Q: The target is a gastropod protein annotated as a beta-lactamase: MLQGCHRLADFLEAVKKEFEMAATIFKTNCDNNKYGHSCFKYGNYKMVGRGGGKDIYQGLDYYLKGCEQEYIPACYNAGRLLQSEQLGSFHNPAKALHLLQHACDQKHAASCYQISGWFIKGVTGIPKDMTKAFEYSKKACDLGDCYSCSNLSQMYKKGEGVEKDAKLAEQYRRRAKELYEEMVEVRRNLELNQ

The starting binder is a nanobody: QVQLVESGGGSVQPGESLRLSCQASGRISDNLIMAWYRQAPGKQRELVARILSAGLAGYGDSAWGRFTISRDNTRNTVYLQMTSLNVEDTAVYYCNGQLYGGSSLSPREQYWGRGTQVTVSS

This is the structural model for those sequences.
């Protein structure tokens, strides 16, 4: 039932291009059946105004609902939004970090990468910390994120957050290149098989 | 139209607590941000707290750490728990519902209660 309603909305979106009806079904399936993937899809619709009006607060609200149901991409999107000062009184760096840490612990590579980026730069409410940046870059690289492997290479090259090591810097540079080329190859094959 | 009715206001002494309730006339839509505002004599209305349907709360500067907003969607009710009250908290407190839309972060529609008086004095 829950997956069936979700698949119907996916069909309406992808094949029929009936975005208003798809949005209604995603929202109803989220609200009534607590199907996290539908919560995430409706959040996406509200973020871009598909099938209705754009509403960033509803987008955040439905990502939070999706995250509560352990749909991890929703945790990632909610966490990124909560770091935005544009949200005013809803801006919440501590919760942003918490949600991304949860997603990272659940093997969501992009969440690990995002956390490392916040620690590399220092953002409001999350001070720069190259030791933690190294930790999360390592987790993301181990999960196959090529950009995190590139960051690790630079950290070893410059001795930031970890002892300088030119040999490991080169190893992670090559690892980053291998992962990037794999990513490009997969994308090209998907385009050819459409 | 959603009609909002506040209750729980009254007179208390400094340091005491008070709980405000806001009852909606019908189901509170999941796309409404519910909020409490207040207006002291001679001052502009200011945000106290607001809350998303999923329960994420945000607070104005004057309320941070002392007040807690909560939302019961099954009862169509929003609460404001106020603790450590002081004389500067004396105001009319308004329940508010906000509907956002478009690319603007300003609300497209707002719904206001009539307000409830909170007076803190010795």
């Amino acid at each position: 039932m829950l997956q069936g309603c979700h698949r119907l909305a996916d069909f309406l979106e992808a094949v029929k291009k009936e975005f208003e009806m798809a949005a209604t079904i995603f929202k109803t399936n989220c609200d009534n059946n607590k199907y996290g993937h539908s919560c995430f899809k409706y959040g996406n619709y509200k973020m871009v105004g598909r099938g209705g009006g754009k509403d960033i607060y509803q987008g955040l609200d439905y990502y939070l609902k999706g995250c509560e149901q352990e749909y991890i991409p929703a945790c990632y999107n909610a966490g990124r939004l909560l770091q935005s000062e544009q949200l005013g009184s809803f801006h919440n760096p501590a919760k942003a970090l918490h949600l991304l840490q949860h997603a990272c612990d659940q093997k969501h590579a992009a969440s690990c990468y995002q956390i490392s980026g916040w620690f590399i730069k220092g953002v409001t409410g999350i001070p720069k910390d190259m030791t933690k940046a190294f930790e999360y870059s390592k987790k993301a690289c181990d999960l196959g994120d090529c950009y995190s492997c590139s960051n690790l290479s630079q950290m070893y090259k410059k001795g930031e957050g970890v002892e300088k090591d030119a040999k490991l810097a080169e190893q992670y540079r090559r690892r980053a290149k291998e992962l990037y080329e794999e990513m490009v190859e997969v994308r090209r094959n998907l385009e050819l098989n459409q | 139209q959603v009609q909002l009715v506040e209750s729980g206001g009254g007179s208390v002494q400094p340091g005491e607590s008070l709980r405000l309730s806001c009852q909606a006339s019908g189901r509170i839509s999941d796309n409404l941000i519910m909020a409490w505002y207040r207006q002291a004599p001679g001052k502009q209305r200011e945000l106290v707290a607001r809350i998303l349907s999923a329960g994420l709360a945000g607070y104005g500067d004057s309320a941070w750490g002392r007040f807690t907003i909560s939302r019961d969607n099954t009862r169509n009710t929003v609460y404001l728990q106020m603790t450590s009250l002081n004389v500067e908290d004396t105001a009319v407190y308004y329940c508010n519902g906000q509907l956002y839309g478009g690319s603007s972060l300003s609300p497209r529609e707002q719904y206001w209660g009539r307000g409830t008086q909170v007076t803190v004095s010795s």

Where do they meet?

A: On a patch of target helices and loops. With each chain numbered sequentially, not by an antibody scheme, the nanobody's CDR2 lies against target Leu60, Leu64, Leu82 and Phe90, beside the charged Asp61 and Lys65. CDR1 and CDR3 both reach target Tyr57. Every structure here, and every gain, loss or lack of change, is computed rather than measured.

Q: The first trial changes nanobody leucine 56 to histidine. What happens?

A: Leu56, in CDR2, rests against target Leu64, Leu82, Phe90 and Lys95. With histidine, predicted binding is improved, and this becomes the current lead. His56 keeps those contacts, adds target Asn92, and hydrogen bonds to Lys95 and the Phe90 backbone. Its polar ring seems to suit a hydrophobic patch with a polar rim.

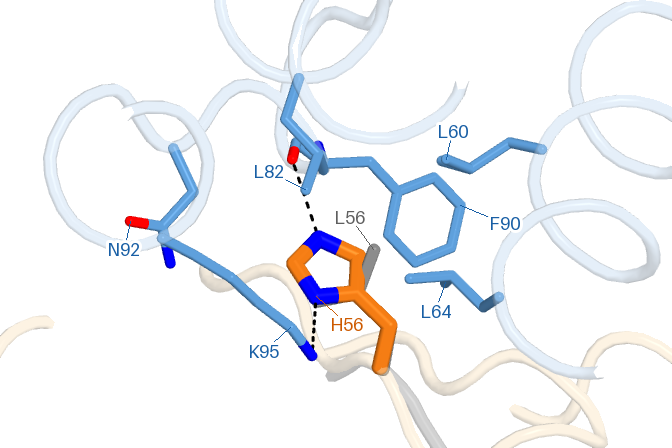
Leucine 56 to histidine, with the old side chain gray, the new one orange, and target residues including Phe90, Asn92 and Lys95 blue. Only one of the repeated predictions is pictured each time, with dashes for its possible hydrogen bonds; only those that persist from model to model count as bonds in the text.

Q: What about serine 53 to tyrosine together with glutamine 98 to glutamate?

A: Ser53, in CDR2, hydrogen bonds to target Asp61 and Lys65, while Gln98, in CDR3, has no stable contact. The pair scores below the current lead. Tyr53 retains only a backbone bond to Asp61, although nanobody Asp30 gains contacts with target Lys27 and Tyr62, and nanobody Leu52 with target Tyr57. Losing serine's bond to Lys65 may be the cost, but neither mutation is tested alone.

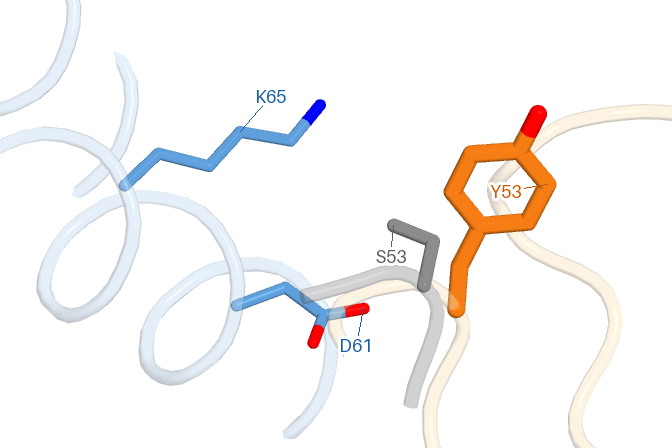
Serine 53 to tyrosine, beside target Asp61 and Lys65.

Q: And glycine 58 to phenylalanine?

A: This CDR2 glycine just grazes target Ser89 and Phe90. Predicted affinity is far lower with phenylalanine. No reliable bound arrangement emerges, perhaps because there is no room for a ring so near the target's loop.

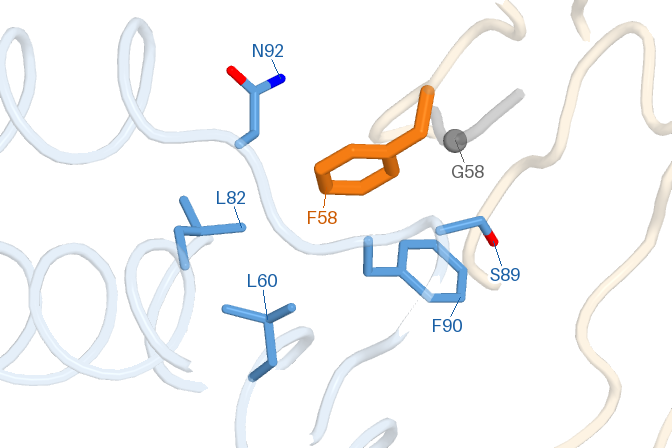
Glycine 58 to phenylalanine, near target Ser89, Phe90 and Asn92.

Q: How does leucine 52 to tyrosine fare?

A: Leu52, in CDR2, nestles against target Leu60, Asp61 and Phe90. The variant scores far below the current lead and cannot be placed with confidence. Tyrosine may be too bulky and too polar for this largely hydrophobic spot.

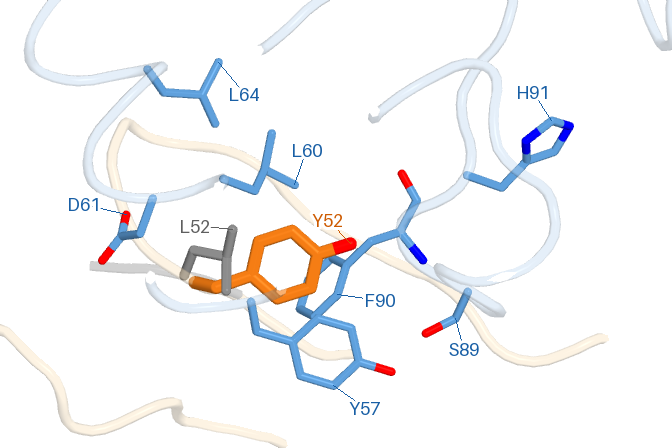
Leucine 52 to tyrosine, overlaid on the earlier pose, with target Leu60, Asp61 and Phe90.

Q: What does serine 103 to asparagine do?

A: Ser103, in CDR3, has no lasting contact with the target. Predicted binding is essentially unchanged, and the current lead stays. Asparagine finds no partner either, which probably explains the indifference.

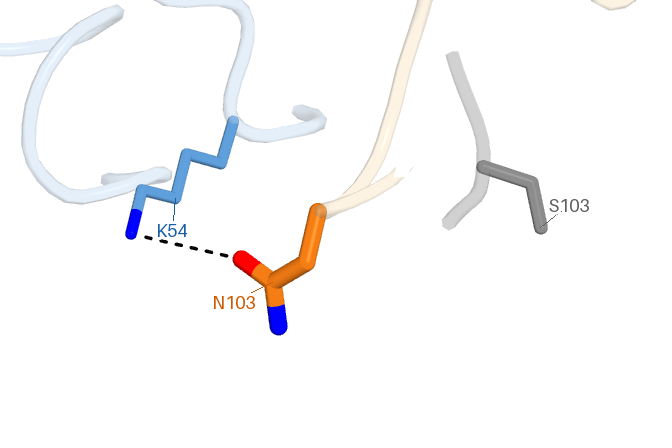
Serine 103 to asparagine near target Lys54, with the old binder overlaid on the new pose.

Q: What about leucine 52 to phenylalanine?

A: Again the leucine starts against target Leu60, Asp61 and Phe90. This mutation is expected to reduce affinity, even though the ring keeps those neighbors and also reaches Tyr57 and Leu64. Both aromatic replacements do worse than leucine, suggesting that shape matters more here than touching more of the target.

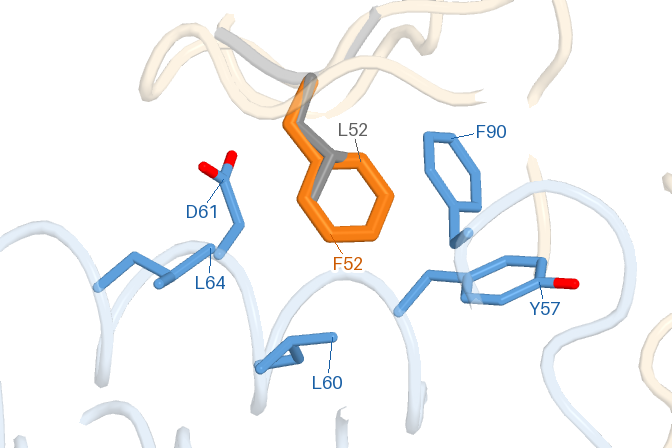
Leucine 52 to phenylalanine, among target Tyr57, Leu60, Asp61, Leu64 and Phe90.

Q: And isoleucine 33 to glutamine?

A: Ile33, in CDR1, lies against target Tyr57 and Phe90. The modelled interaction gets weaker. Gln33 touches only Phe90, and nanobody Tyr100 also loses its contact with Tyr57. A branched hydrophobic side chain probably fits these aromatic rings better than a flexible amide.

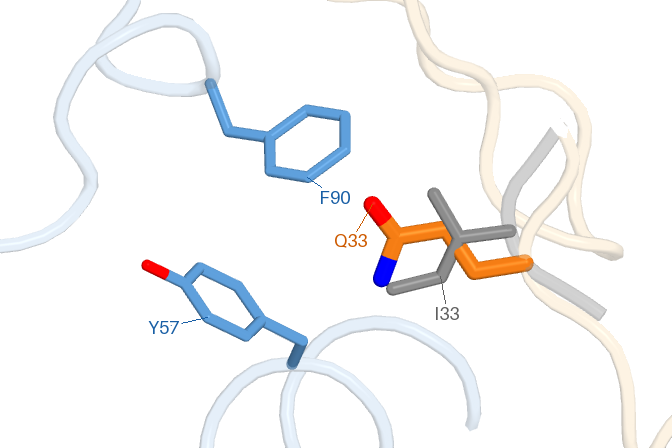
Isoleucine 33 to glutamine, beside target Tyr57 and Phe90.

Q: What comes of histidine 56 to glutamine?

A: His56 contacts target Leu64, Leu82, Phe90, Asn92 and Lys95, hydrogen bonding to Lys95 and the Phe90 backbone. Predicted binding is sharply reduced, with no dependable model of the complex. Glutamine can also form hydrogen bonds, so it may be missing the packing that both histidine and leucine supply.

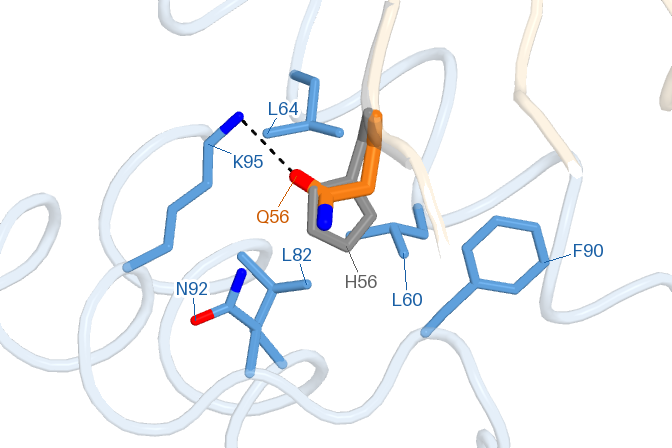
Histidine 56 to glutamine, among target Leu64, Leu82, Phe90, Asn92 and Lys95.

Q: How about arginine 108 to valine?

A: In the current lead, this CDR3 arginine makes no consistent target contact. Predicted affinity is lower with valine. Val108 makes none either, and nanobody Arg50 gains a hydrogen bond to target Tyr57, so the contacts do not explain the loss.

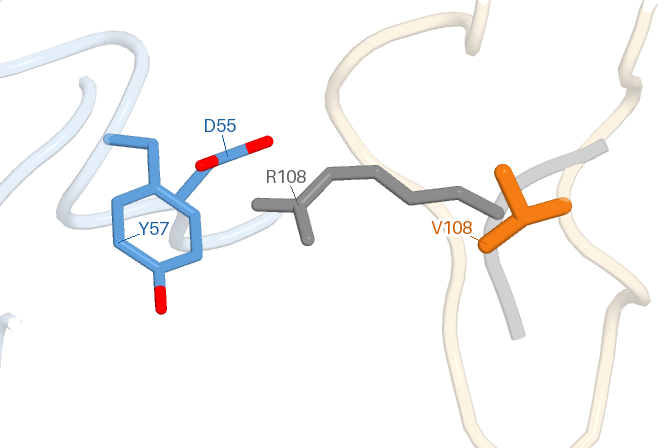
Arginine 108 to valine, with target Asp55 and Tyr57.

Q: And tyrosine 100 to methionine?

A: Tyr100, in CDR3, leans on target Tyr57, Gln58 and Asp61, and hydrogen bonds to Asp61. The variant scores about level with the current lead, so tyrosine stays. Methionine keeps the contacts with Tyr57 and Gln58 but loses Asp61, suggesting that this hydrogen bond is dispensable.

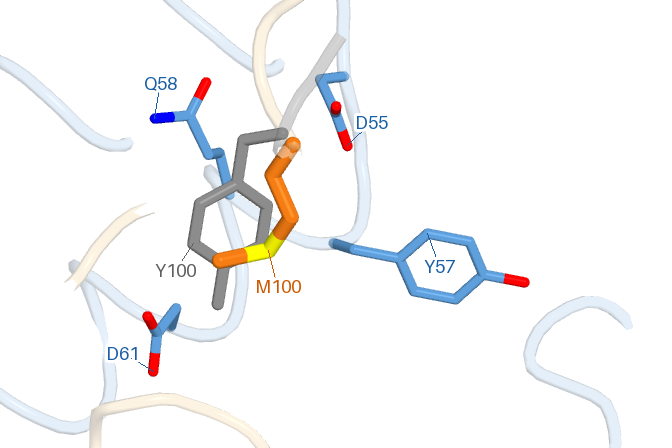
Tyrosine 100 to methionine, beside target Tyr57, Gln58 and Asp61.

Q: What happens with alanine 54 to serine plus glycine 102 to serine?

A: Ala54, in CDR2, touches target Lys65 and bonds through its backbone to Asp61. Gly102, in CDR3, only brushes target Gly53. Together the mutations are expected to enhance affinity, and both enter the current lead. Ser54 keeps alanine's contacts and adds a hydrogen bond to Asp61, while Ser102 bonds backbone to backbone with Gly53. Either could account for the gain, since they are not tried separately.

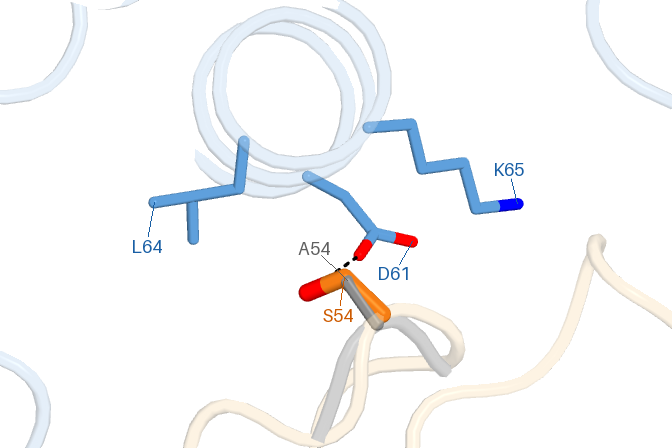
Alanine 54 to serine, beside target Asp61, Leu64 and Lys65.

Q: What about isoleucine 51 to proline?

A: Ile51, in CDR2, has only a glancing contact with target Phe90. The modelled interaction gets much weaker, and the nanobody's placement becomes uncertain. Proline restricts the backbone and removes its amide hydrogen, which may distort the stretch carrying nanobody Arg50 and Leu52.

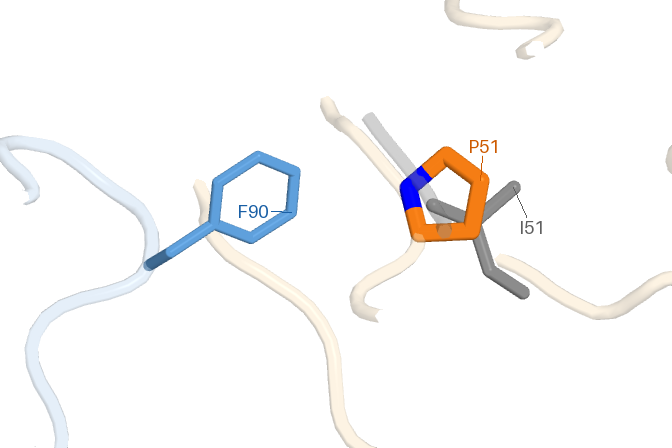
Isoleucine 51 to proline, overlaid on the earlier pose, near target Phe90.

Q: And glycine 101 to lysine?

A: Gly101, in CDR3, makes a backbone hydrogen bond to target Asp55. Predicted affinity is higher, and this variant becomes the current lead. Lys101 keeps that bond and adds another from its backbone to target Lys46. Since these are backbone contacts, the benefit may come from steadying the loop rather than from the new charge.

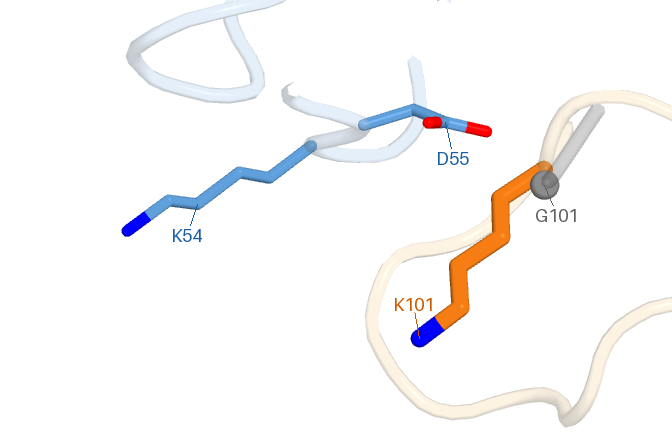
Glycine 101 to lysine, near target Lys54 and Asp55.

Q: How does arginine 108 to lysine fare?

A: In the current lead, Arg108 now forms a salt bridge with target Asp55 and lies against Tyr57. With lysine, predicted binding is reduced. Lys108 holds neither contact, and nanobody Ser104 loses its bond to the backbone of target Lys54. Positive charge alone seems insufficient; arginine's reach and flat guanidinium group may both matter.

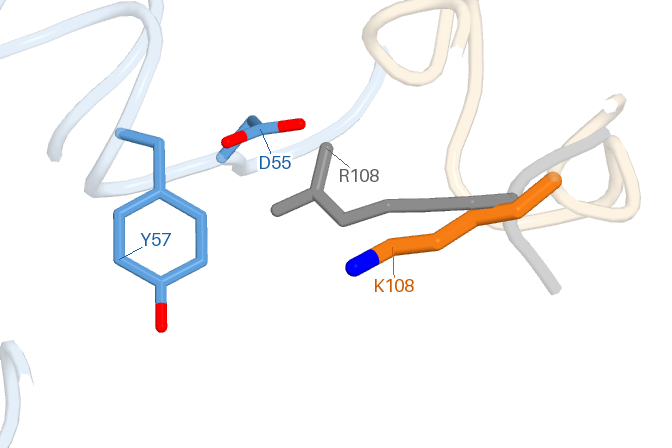
Arginine 108 to lysine, with target Asp55 and Tyr57.

Q: What about serine 54 to lysine along with serine 104 to leucine?

A: Ser54 hydrogen bonds to target Asp61 and touches Lys65, while Ser104, in CDR3, bonds to the backbone of target Lys54. The pair scores far below the current lead and yields no trustworthy pose. The new lysine might be repelled by target Lys65, and leucine lacks serine's hydroxyl, but their effects cannot be separated.

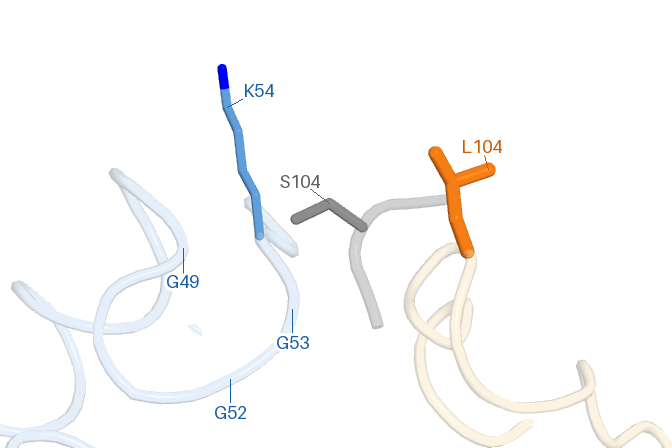
Serine 104 to leucine, overlaid on the earlier pose, near target Gly52, Gly53 and Lys54.

Q: And serine 104 to tyrosine?

A: Ser104 starts with that same bond to the backbone of target Lys54. The modelled interaction gets weaker. Tyr104 loses the bond and merely skims target Gly53, while nanobody Arg108 comes away from target Tyr57. A small hydroxyl-bearing side chain probably fits this loop better than a long one.

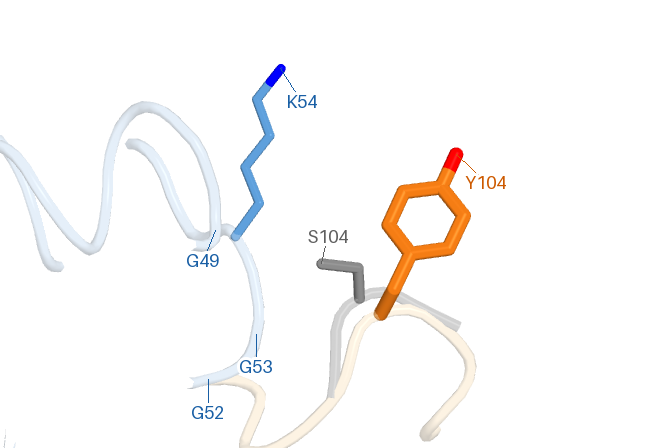
Serine 104 to tyrosine, near target Gly52, Gly53 and Lys54.

Q: What does aspartate 30 to serine do?

A: Asp30, in CDR1, forms a salt bridge with target Lys65 but also sits against the like-charged target Asp31. Predicted affinity is about the same, so aspartate stays. Ser30 hydrogen bonds to target Lys27 and Asp31. These bonds and the relief of repulsion plausibly offset the lost salt bridge.

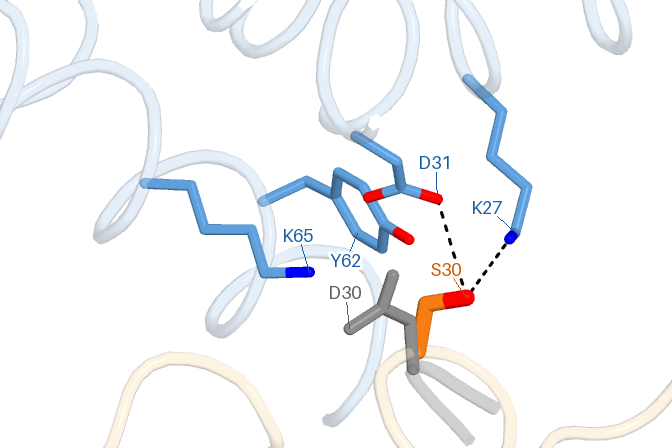
Aspartate 30 to serine, among target Lys27, Asp31, Tyr62 and Lys65.

Q: Which design comes out on top?

A: The one carrying leucine 56 to histidine, alanine 54 to serine, glycine 102 to serine and glycine 101 to lysine. It scores far above the starting nanobody, and its interface is confidently predicted. Its sequence is: QVQLVESGGGSVQPGESLRLSCQASGRISDNLIMAWYRQAPGKQRELVARILSSGHAGYGDSAWGRFTISRDNTRNTVYLQMTSLNVEDTAVYYCNGQLYKSSSLSPREQYWGRGTQVTVSS

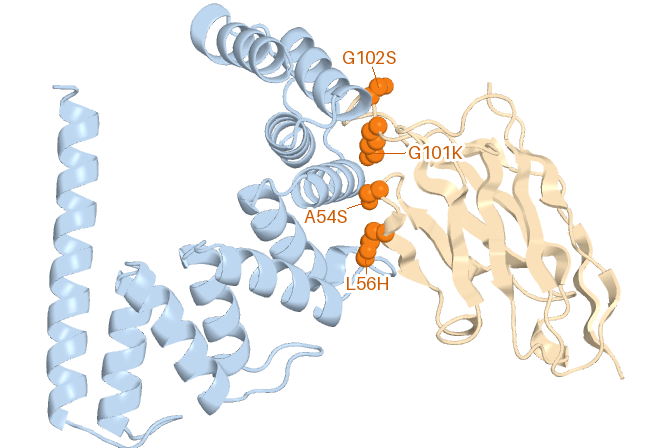
The whole final complex, with the target pale blue, the binder pale orange, and side chains that differ from the start as orange spheres.

Q: So what does this target want from a binder?

A: The predictions favor closely fitted packing around target Phe90: aliphatic side chains at nanobody positions 33 and 52, and at 56 a histidine that both packs and hydrogen bonds. Facing target Asp61 and Lys65, they favor small hydrogen-bonding residues at 53 and 54, though that evidence comes from paired mutations.

In CDR3, they favor backbone bonds from Lys101 and possibly Ser102, a small polar Ser104, and Arg108 reaching target Asp55 and Tyr57. There is some latitude in the nanobody, with serine at 30, methionine at 100 and asparagine at 103 all tolerated.

They disfavor aromatic rings at binder positions 52, 58 and 104, glutamine at 33 or 56, proline at 51, and valine or lysine at 108.